Designing a helical minibinder against a gammaproteobacterial HEPN domain protein

The site on this HEPN domain-containing protein from Gammaproteobacteria posed a problem of mixed chemistry. Its helices presented aromatic and aliphatic side chains, which favor burial, beside charged ones, which need water or a polar partner. A 94-residue minibinder had to accommodate both.

Target: MTKPSDDELKKALAKAAEMRESGVDSDFIAKSLLSLNYRFEVWQKVVDAAKHYLHSGQATHEHAVLVKALRDAEAIDSRNEEHEPPLGLS

Starting binder: GEDEDEELLKALEKLMKRNPFLRELFEEIKEIFKSKEFKKIYKEVVEWLKKNGLDPPEESDVEIVKNGEVTPSNYPKVIRVYLVFFIFLVEKAQ

Structure prediction before any mutation:
């Protein structure tokens, strides 16, 4: 199975958002895709923030961004137990 | 400052406690540090970091982390060692 292209993923995410807005997601496909994509984005922010922090020589602004990214990632794991993401992604 | 460094280390610790993927990743870092192949792996990490525009840690800084010689005065070096290995494992595996 091949990985979807960026364009294919963008289209799928847009459709999932439409399904959520219209309340038509009885098999939880849109919920699952949006949730998994949100988790991926949070982790990508941790990696990117870590790189910027190192490139900056561990500067104060980049430190704050990295700490926030780590706390956001921790919150996802806590919400996995509750299955309710903080910004209405449920 | 030391307060900022401590805050970051605590955030990492909390995440490791709640996230099995990150916890397993840091266990892999510890296994690399104990490995007889450490010098080979460290050279690979250094080359990868340079190729990706990141300054590699000195081997002496990695030894500080390996030996548990962490103090507030060396928090920036300890954080850097963990973050570079973290980035290496996450992105090299991609």
């Amino acid at each position: 199975m091949t990985k979807p292209s960026d364009d294919e993923l963008k289209k799928a995410l847009a459709k999932a958002a439409e399904m959520r807005e219209s309340g038509v997601d009885s098999d939880f496909i849109a919920k699952s895709l949006l949730s998994l994509n949100y988790r991926f984005e949070v982790w990508q922010k941790v990696v990117d923030a870590a790189k910027h922090y190192l490139h900056s020589g561990q500067a104060t602004h980049e430190h704050a961004v990295l700490v926030k990214a780590l706390r956001d990632a921790e919150a996802i794991d806590s919400r996995n137990e509750e299955h309710e993401p903080p910004l209405g992604l449920s | 400052g030391e307060d900022e460094d401590e805050e970051l280390l605590k955030a990492l610790e909390k995440l490791m406690k709640r996230n099995p993927f990150l916890r397993e990743l840091f266990e892999e870092i510890k296994e690399i540090f104990k490995s007889k192949e450490f010098k080979k792996i460290y050279k690979e990490v250094v080359e990868w970091l340079k190729k990706n525009g990141l300054d590699p840690p000195e081997e002496s800084d990695v030894e500080i982390v390996k030996n548990g010689e962490v103090t507030p005065s060396n928090y920036p070096k300890v954080i850097r060692v963990y973050l570079v290995f973290f980035i290496f494992l996450v992105e090299k595996a991609q």

All structures and outcomes here were computed, and none was measured. Each round was made on the baseline, meaning the best design up to that point.

Round 1. E37L/I41T changed binder Glu37, in a loop, and Ile41, in helix 3, neither of which had a lasting contact with the target. With this pair, binding was likely to be comparable, and the baseline stayed. The new side chains made no stable contact either, which probably explains the indifference.

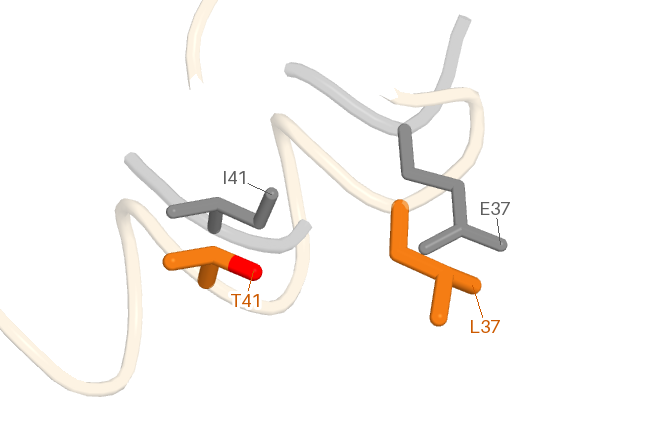
E37L/I41T, with no target residue near enough to draw; in the close-ups, old side chains are gray, new ones orange and target residues blue. Only one of the repeated predictions is pictured each time, with dashes for its possible hydrogen bonds; some don't hold up in repeat predictions, and the text doesn't count them.

Round 2. L83F/V84T altered helix 5, where Leu83 lay against target Tyr53 and Leu54, and Val84 grazed that same leucine. The computed outcome was flat, so neither was kept. Phe83 met target Ala50 and Leu66 instead, while Thr84 still grazed target Leu54. One set of hydrophobic contacts had apparently been traded for another of similar value.

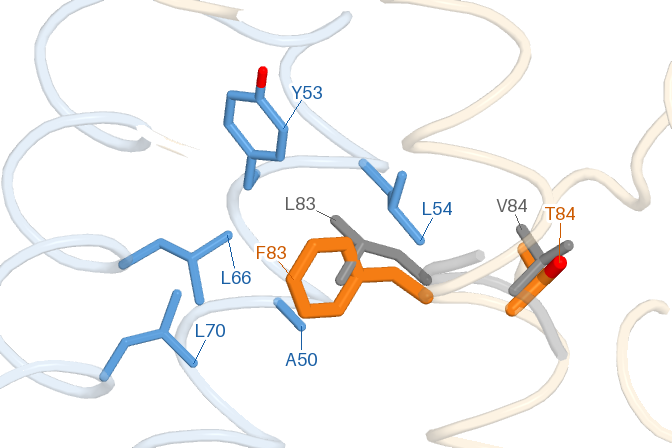
L83F/V84T with target Ala50, Tyr53, Leu54, Leu66 and Leu70.

Round 3. G53Q/I79V replaced loop Gly53, whose backbone hydrogen-bonded to target His55, and Ile79 of helix 5, which brushed target Tyr53 and Gln58. The variant seemed, in the prediction, to bind less strongly and was dropped. Gln53 lacked the hydrogen bond, Val79 kept its light contacts, and helix 1 lost some packing against target Val67 and Leu70. The loop may have needed glycine's backbone freedom, though the smaller Val79 could also have contributed.

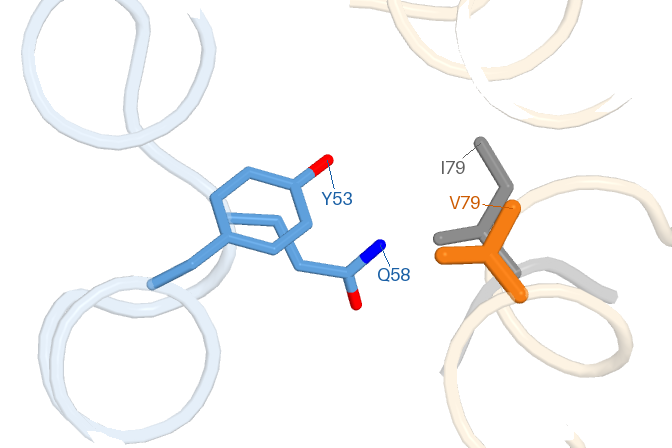
I79V with target Tyr53 and Gln58.

Round 4. E7Y/I79F changed Ile79 again, along with helix 1 Glu7, which rested on target Val67 and formed a salt bridge with Arg71. The predicted effect on affinity was strongly detrimental, and the pair was discarded. The binder could not be placed reliably, leaving no contacts to interpret. Either new ring might have crowded the interface.

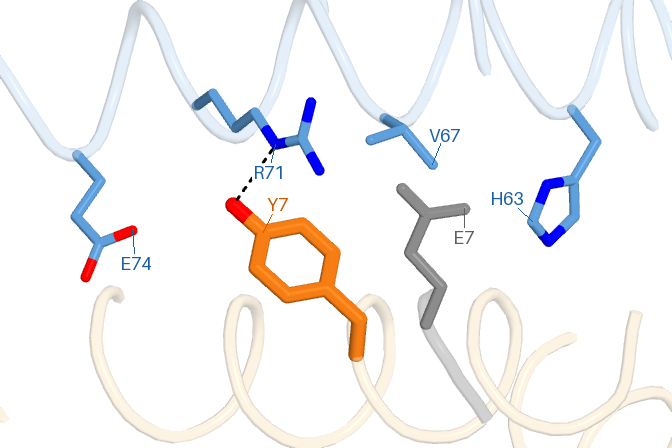
E7Y with target His63, Val67, Arg71 and Glu74.

Round 5. R18K/L22M involved Arg18 of helix 1, which touched target Glu74 and hydrogen-bonded to Ser78, and Leu22 of helix 2, which sat against target Trp43. With both made, binding was likely to be better, and this became the baseline. Lys18 only skimmed target Glu82, while Met22 stayed on Trp43. Flexible methionine may have fitted the indole more comfortably, but the contacts did not explain the gain or apportion it.

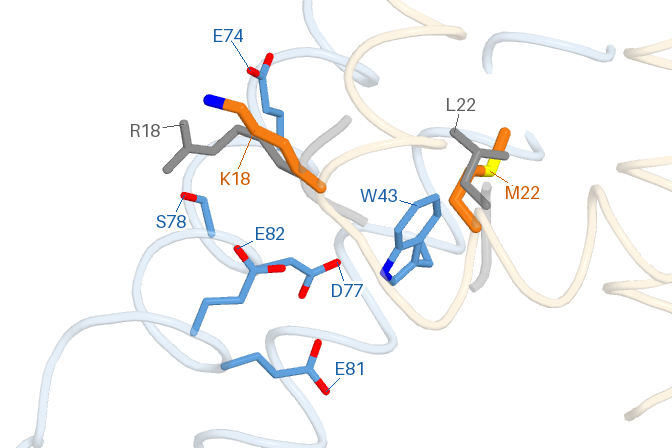
R18K/L22M with target Trp43, Glu74, Asp77, Ser78, Glu81 and Glu82.

Round 6. E4R/A93M changed Glu4 of helix 1, which hydrogen-bonded to target Thr60 and, through backbone, to His63, against which it also lay. Ala93 in helix 5 had no regular partner. The computed outcome was level with the baseline, which was retained. Arg4 preserved those interactions and leaned on Thr60, while Met93 found no partner. Charge at position 4 apparently mattered little.

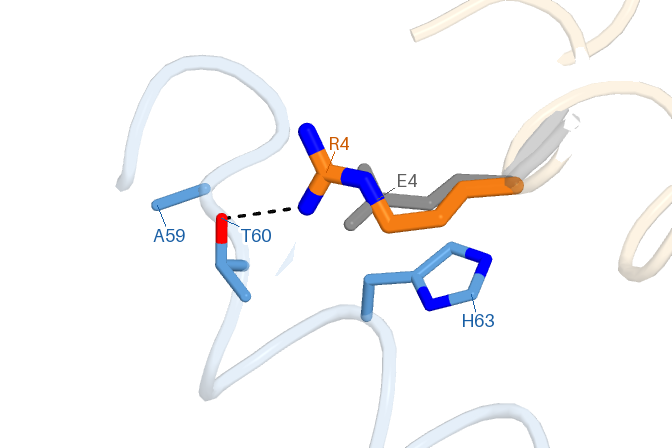
E4R with target Ala59, Thr60 and His63.

Round 7. K18I/L83Y replaced Lys18, lightly touching target Glu82, and Leu83, now against target Ala50, Tyr53 and Leu54. The modelled variant appeared to bind far less strongly and was rejected. Ile18 met target Glu74, and Tyr83 met Ala50 and Leu66, as Phe83 had. Since phenylalanine was tolerated, burying tyrosine's hydroxyl may have been costly, but so may exchanging a positive charge for hydrocarbon beside an acid.

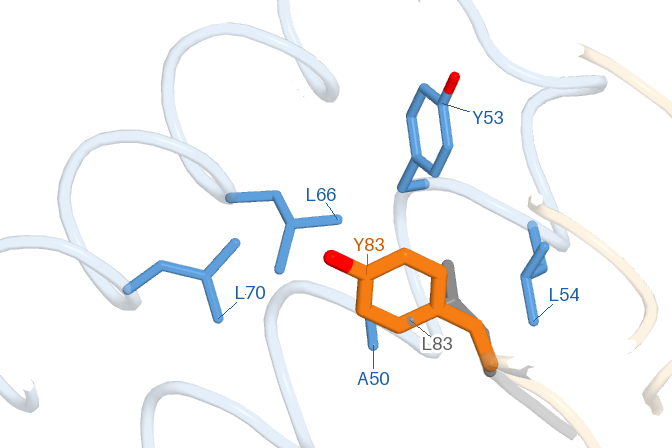
L83Y with target Ala50, Tyr53, Leu54, Leu66 and Leu70.

Round 8. E4R/D55S revisited Glu4, with its bonds to target Thr60 and His63, and changed loop Asp55, which had no persistent contact. No effect on affinity was expected, and the baseline stood. Arg4 behaved as before, and Ser55 stayed unengaged. Binder Glu7 lost its salt bridge to target Arg71, suggesting that this bridge was dispensable.

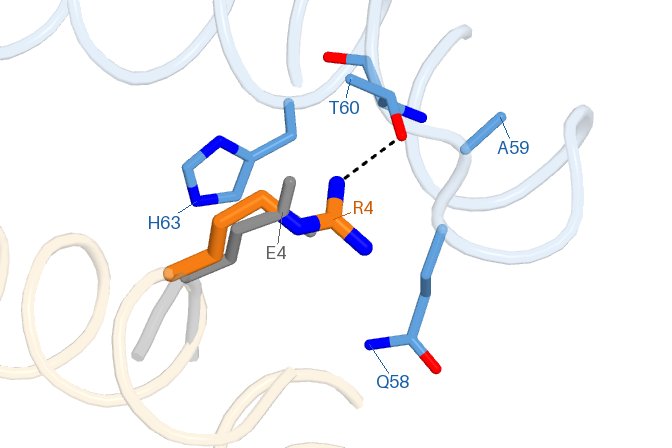
E4R with target Gln58, Ala59, Thr60 and His63.

Round 9. R23Y/L54I changed Arg23 of helix 2, which lacked a stable partner, and the binder's loop Leu54, which lay against target Lys51 and His55. Given these substitutions, binding was likely to be similar, so they were set aside. Tyr23 reached target His83, while Ile54 only brushed target Lys51 and Leu54. Gains and losses may have cancelled, or both may have been minor.

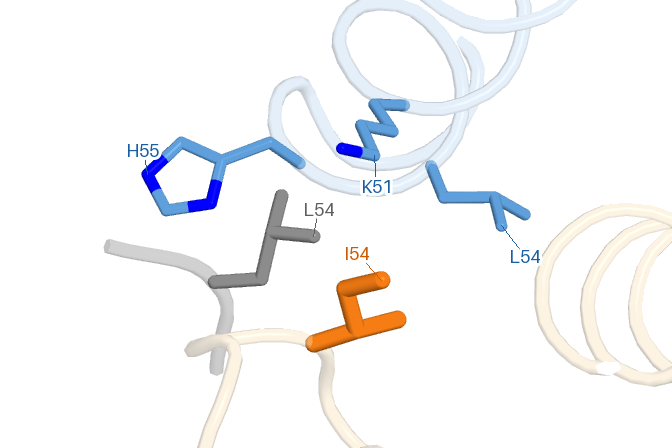
L54I with target Lys51, Leu54 and His55.

Round 10. K18R/F86H took Lys18, near target Glu82, back to arginine and replaced Phe86 of helix 5, which nestled against target Trp43, Val46 and Val47. The computed outcome was strongly negative, and neither was adopted. Arg18 formed a salt bridge with target Glu74, but His86 held no lasting contact. Losing a hydrophobic anchor to a smaller, polar ring was the likelier cause, although it was not tested alone.

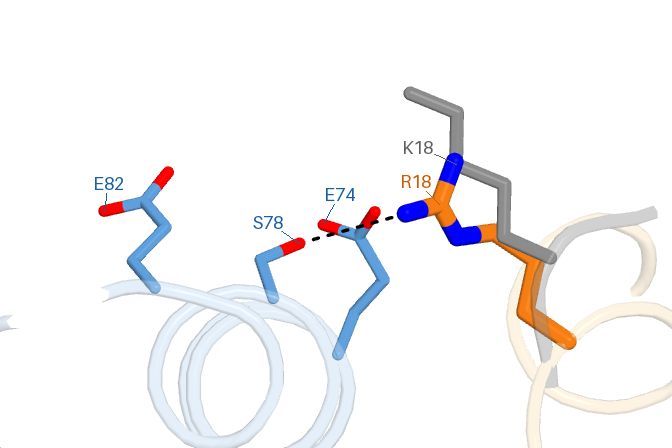
K18R with target Glu74, Ser78 and Glu82.

Round 11. F21R/L54I changed Phe21 of helix 2, on target Trp43, and binder Leu54, on target Lys51 and His55. The variant was predicted to bind about as strongly as the baseline and did not replace it. Arg21 still touched Trp43, plausibly because arginine can also lie against an aromatic face. Ile54 again made only light contacts without an evident penalty.

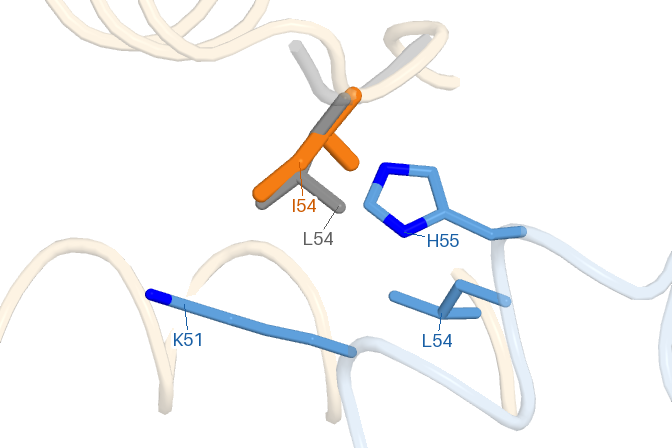
L54I with target Lys51, Leu54 and His55.

Round 12. E4R/N19S paired the Glu4 substitution, beside target Thr60 and His63, with one at loop Asn19, which touched target Trp43 and hydrogen-bonded to Asp77. The predicted effect on affinity was beneficial, and both were carried forward. Arg4 kept its His63 contacts but no hydrogen bond to Thr60. Ser19 left Trp43 and kept the bond to Asp77, while binder Lys18 settled against target Glu74. Binder Gly53 lost its bond to His55, so that bond seemed inessential. E4R had twice appeared in neutral pairs, pointing to serine, whose short side chain may have suited the space beside Asp77.

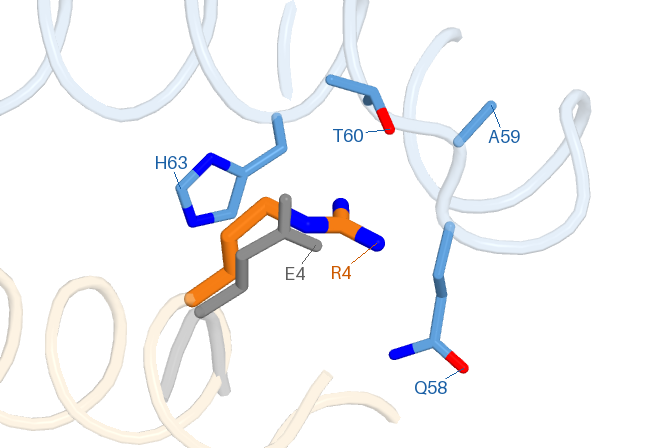
E4R with target Gln58, Ala59, Thr60 and His63.

Round 13. P20F/L54K replaced Pro20 at the start of helix 2, which grazed target Asp77, and binder Leu54, now only lightly touching target Lys51 and Leu54. With this pair, binding was likely to be poorer, and the baseline was kept. Neither new residue engaged the target, and binder Val90 and Glu91 lost contact with target Val47. Lys54 may have been repelled by target Lys51, or removing proline may have loosened the helix start.

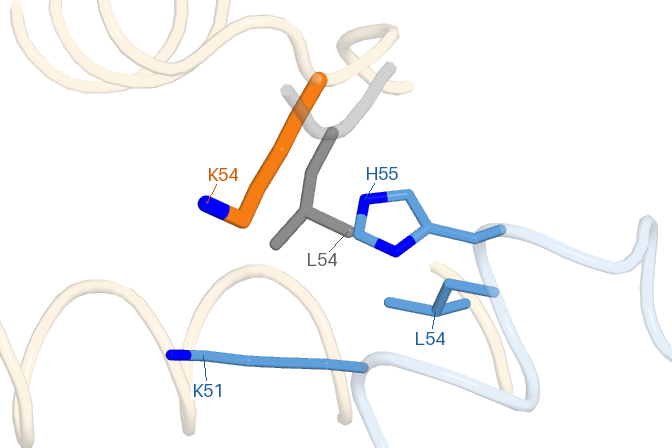
L54K with target Lys51, Leu54 and His55.

Round 14. L8N/E91Q changed Leu8 of helix 1, set against target Tyr53, His63 and Leu66, and Glu91 of helix 5, which touched target Val47 and salt-bridged to Lys51. The computed outcome was positive, giving a new baseline. The binder shifted its pose: Leu12 took over Leu8's former partners, Asn8 touched target His63 with a backbone hydrogen bond, and Arg4 let go. Gln91 merely brushed target Gln44 and Val47. Helix 1 had moved along by about a turn, perhaps to a better fit, but neither substitution could be credited alone.

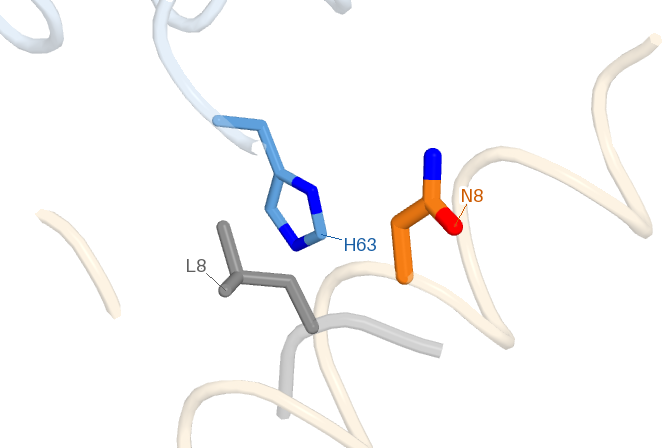
L8N with target His63, the old binder superimposed on the new pose.

Round 15. K14R/L54K changed Lys14 of helix 1, now without a regular partner, and binder Leu54, which rested on target Lys51, Leu54 and His55. The variant was predicted to bind much less strongly and was discarded. No trustworthy pose emerged. K14R was conservative, and Lys54 had now featured in two setbacks where Ile54 was tolerated, suggesting that a positive charge was unwelcome there.

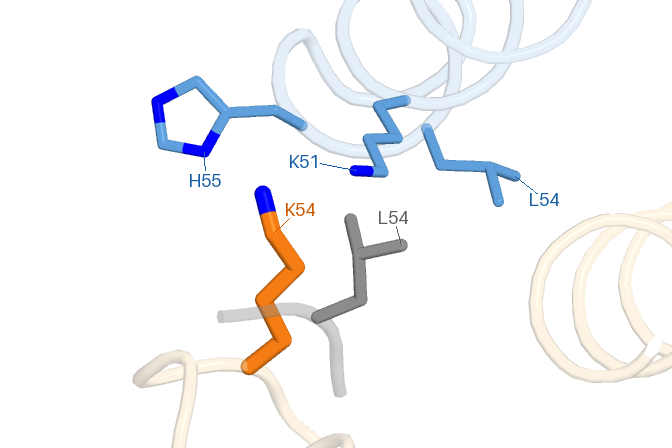
L54K with target Lys51, Leu54 and His55.

Round 16. L9N/L12I altered helix 1 at Leu9, which skimmed target Tyr53 and Gln58, and Leu12, seated against target Tyr53, His63 and Leu66. The expected effect on affinity was detrimental, so the baseline remained. Both new residues kept the same partners, but binder Pro76 lost its backbone hydrogen bond to target Gln58, and Phe86 left target Leu70. Asparagine and β-branched isoleucine both favor helices less than leucine does, and may have disturbed the fit.

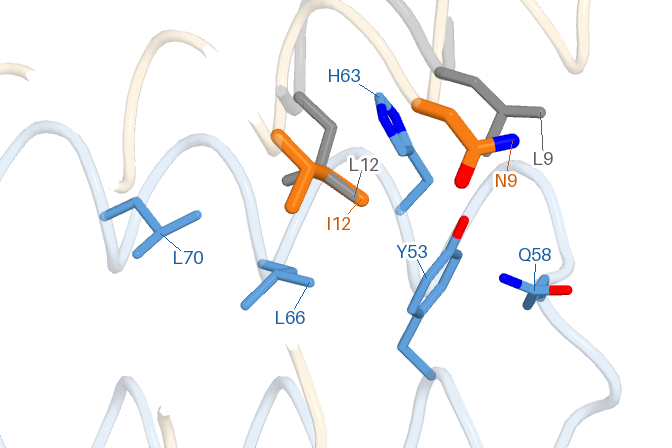
L9N/L12I with target Tyr53, Gln58, His63, Leu66 and Leu70.

Round 17. L15F/M16Y replaced two more helix 1 residues: Leu15, against target Val67, Leu70 and Arg71, and Met16, just touching Leu70. With these changes, binding was likely to be far poorer, and they were rejected. Phe15 kept those partners and added target Glu74, Tyr16 made no stable contact, and binder Leu12 lost target Tyr53 and His63. The added bulk may have levered the helix out of its seat.

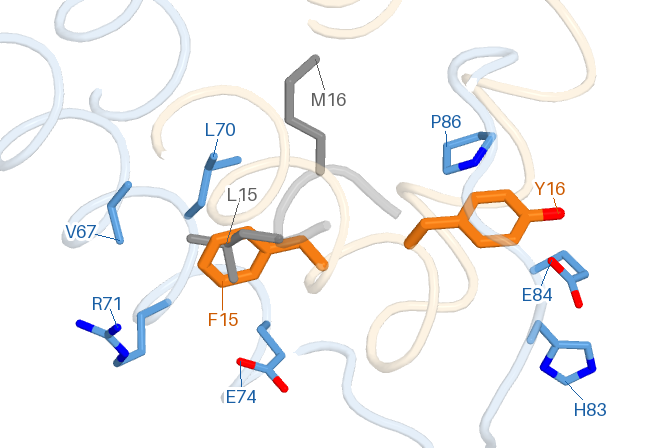
L15F/M16Y with target Val67, Leu70, Arg71, Glu74, His83, Glu84 and Pro86, the old binder superimposed on the new pose.

Round 18. L15A/I87V shortened the same Leu15 and also Ile87 of helix 5, which lay on target Val47 and Ala50. The computed outcome was negative, and the baseline held. Ala15 retained only target Leu70. Val87 kept both partners, but binder Leu83 lost target Ala50 and Leu12 lost His63. The smaller side chains probably left the interface underfilled.

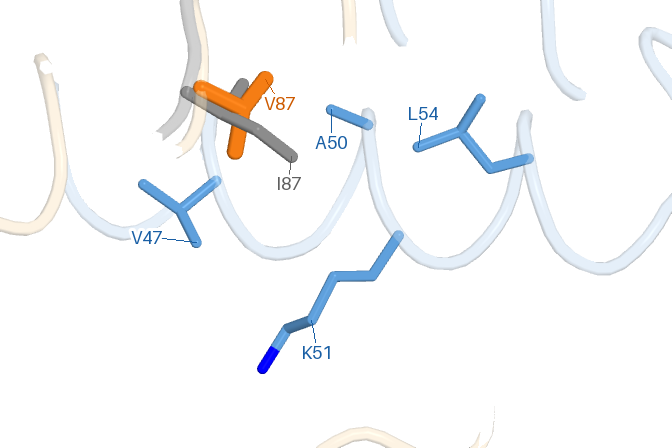
I87V with target Val47, Ala50, Lys51 and Leu54.

The best design overall came from round 14 and carried E4R/L8N/R18K/N19S/L22M/E91Q. It was predicted to bind far better than the starting binder, with a confidently modelled interface.

Final binder: GEDRDEENLKALEKLMKKSPFMRELFEEIKEIFKSKEFKKIYKEVVEWLKKNGLDPPEESDVEIVKNGEVTPSNYPKVIRVYLVFFIFLVQKAQ

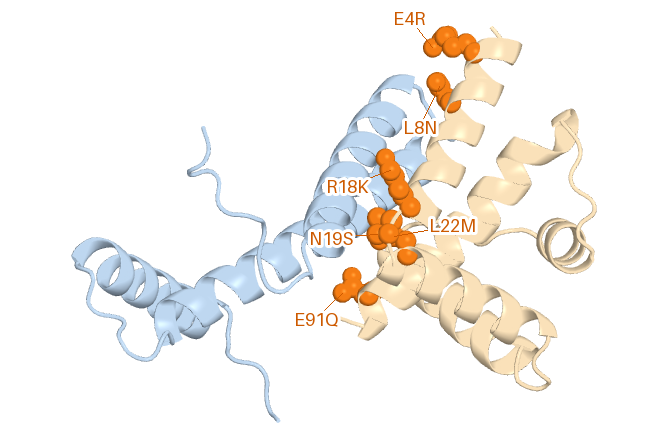
The final complex, with the target pale blue, the binder pale orange and side chains differing from the start as orange spheres.

What the predictions favored for this target was a closely fitted hydrophobic center with polar edges, though the paired substitutions made single-position preferences tentative. On binder helix 1, Leu12 covered target Tyr53, His63 and Leu66, and Leu15 covered Val67, Leu70 and Arg71, with leucine apparently the right size and shape for both. On helix 5, position 83 suited leucine or phenylalanine near target Ala50 and Leu66, while Phe86, Ile87 and Val90 together covered target Trp43, Val47, Ala50 and Leu70. Flexible Met22 also met Trp43.

At the edges, the predictions favored binder Asn8 by target His63, Lys18 by Glu74, a small hydrogen-bond donor at 19 for Asp77, and glycine at 53 followed by an aliphatic residue at 54. Salt bridges from positions 7 and 91 appeared unnecessary. The changes to avoid, as modelled, were lysine at 54, polar rings at 83 or 86, added aromatic bulk at 7, 15, 16 or 79, and smaller side chains at 15 and 87.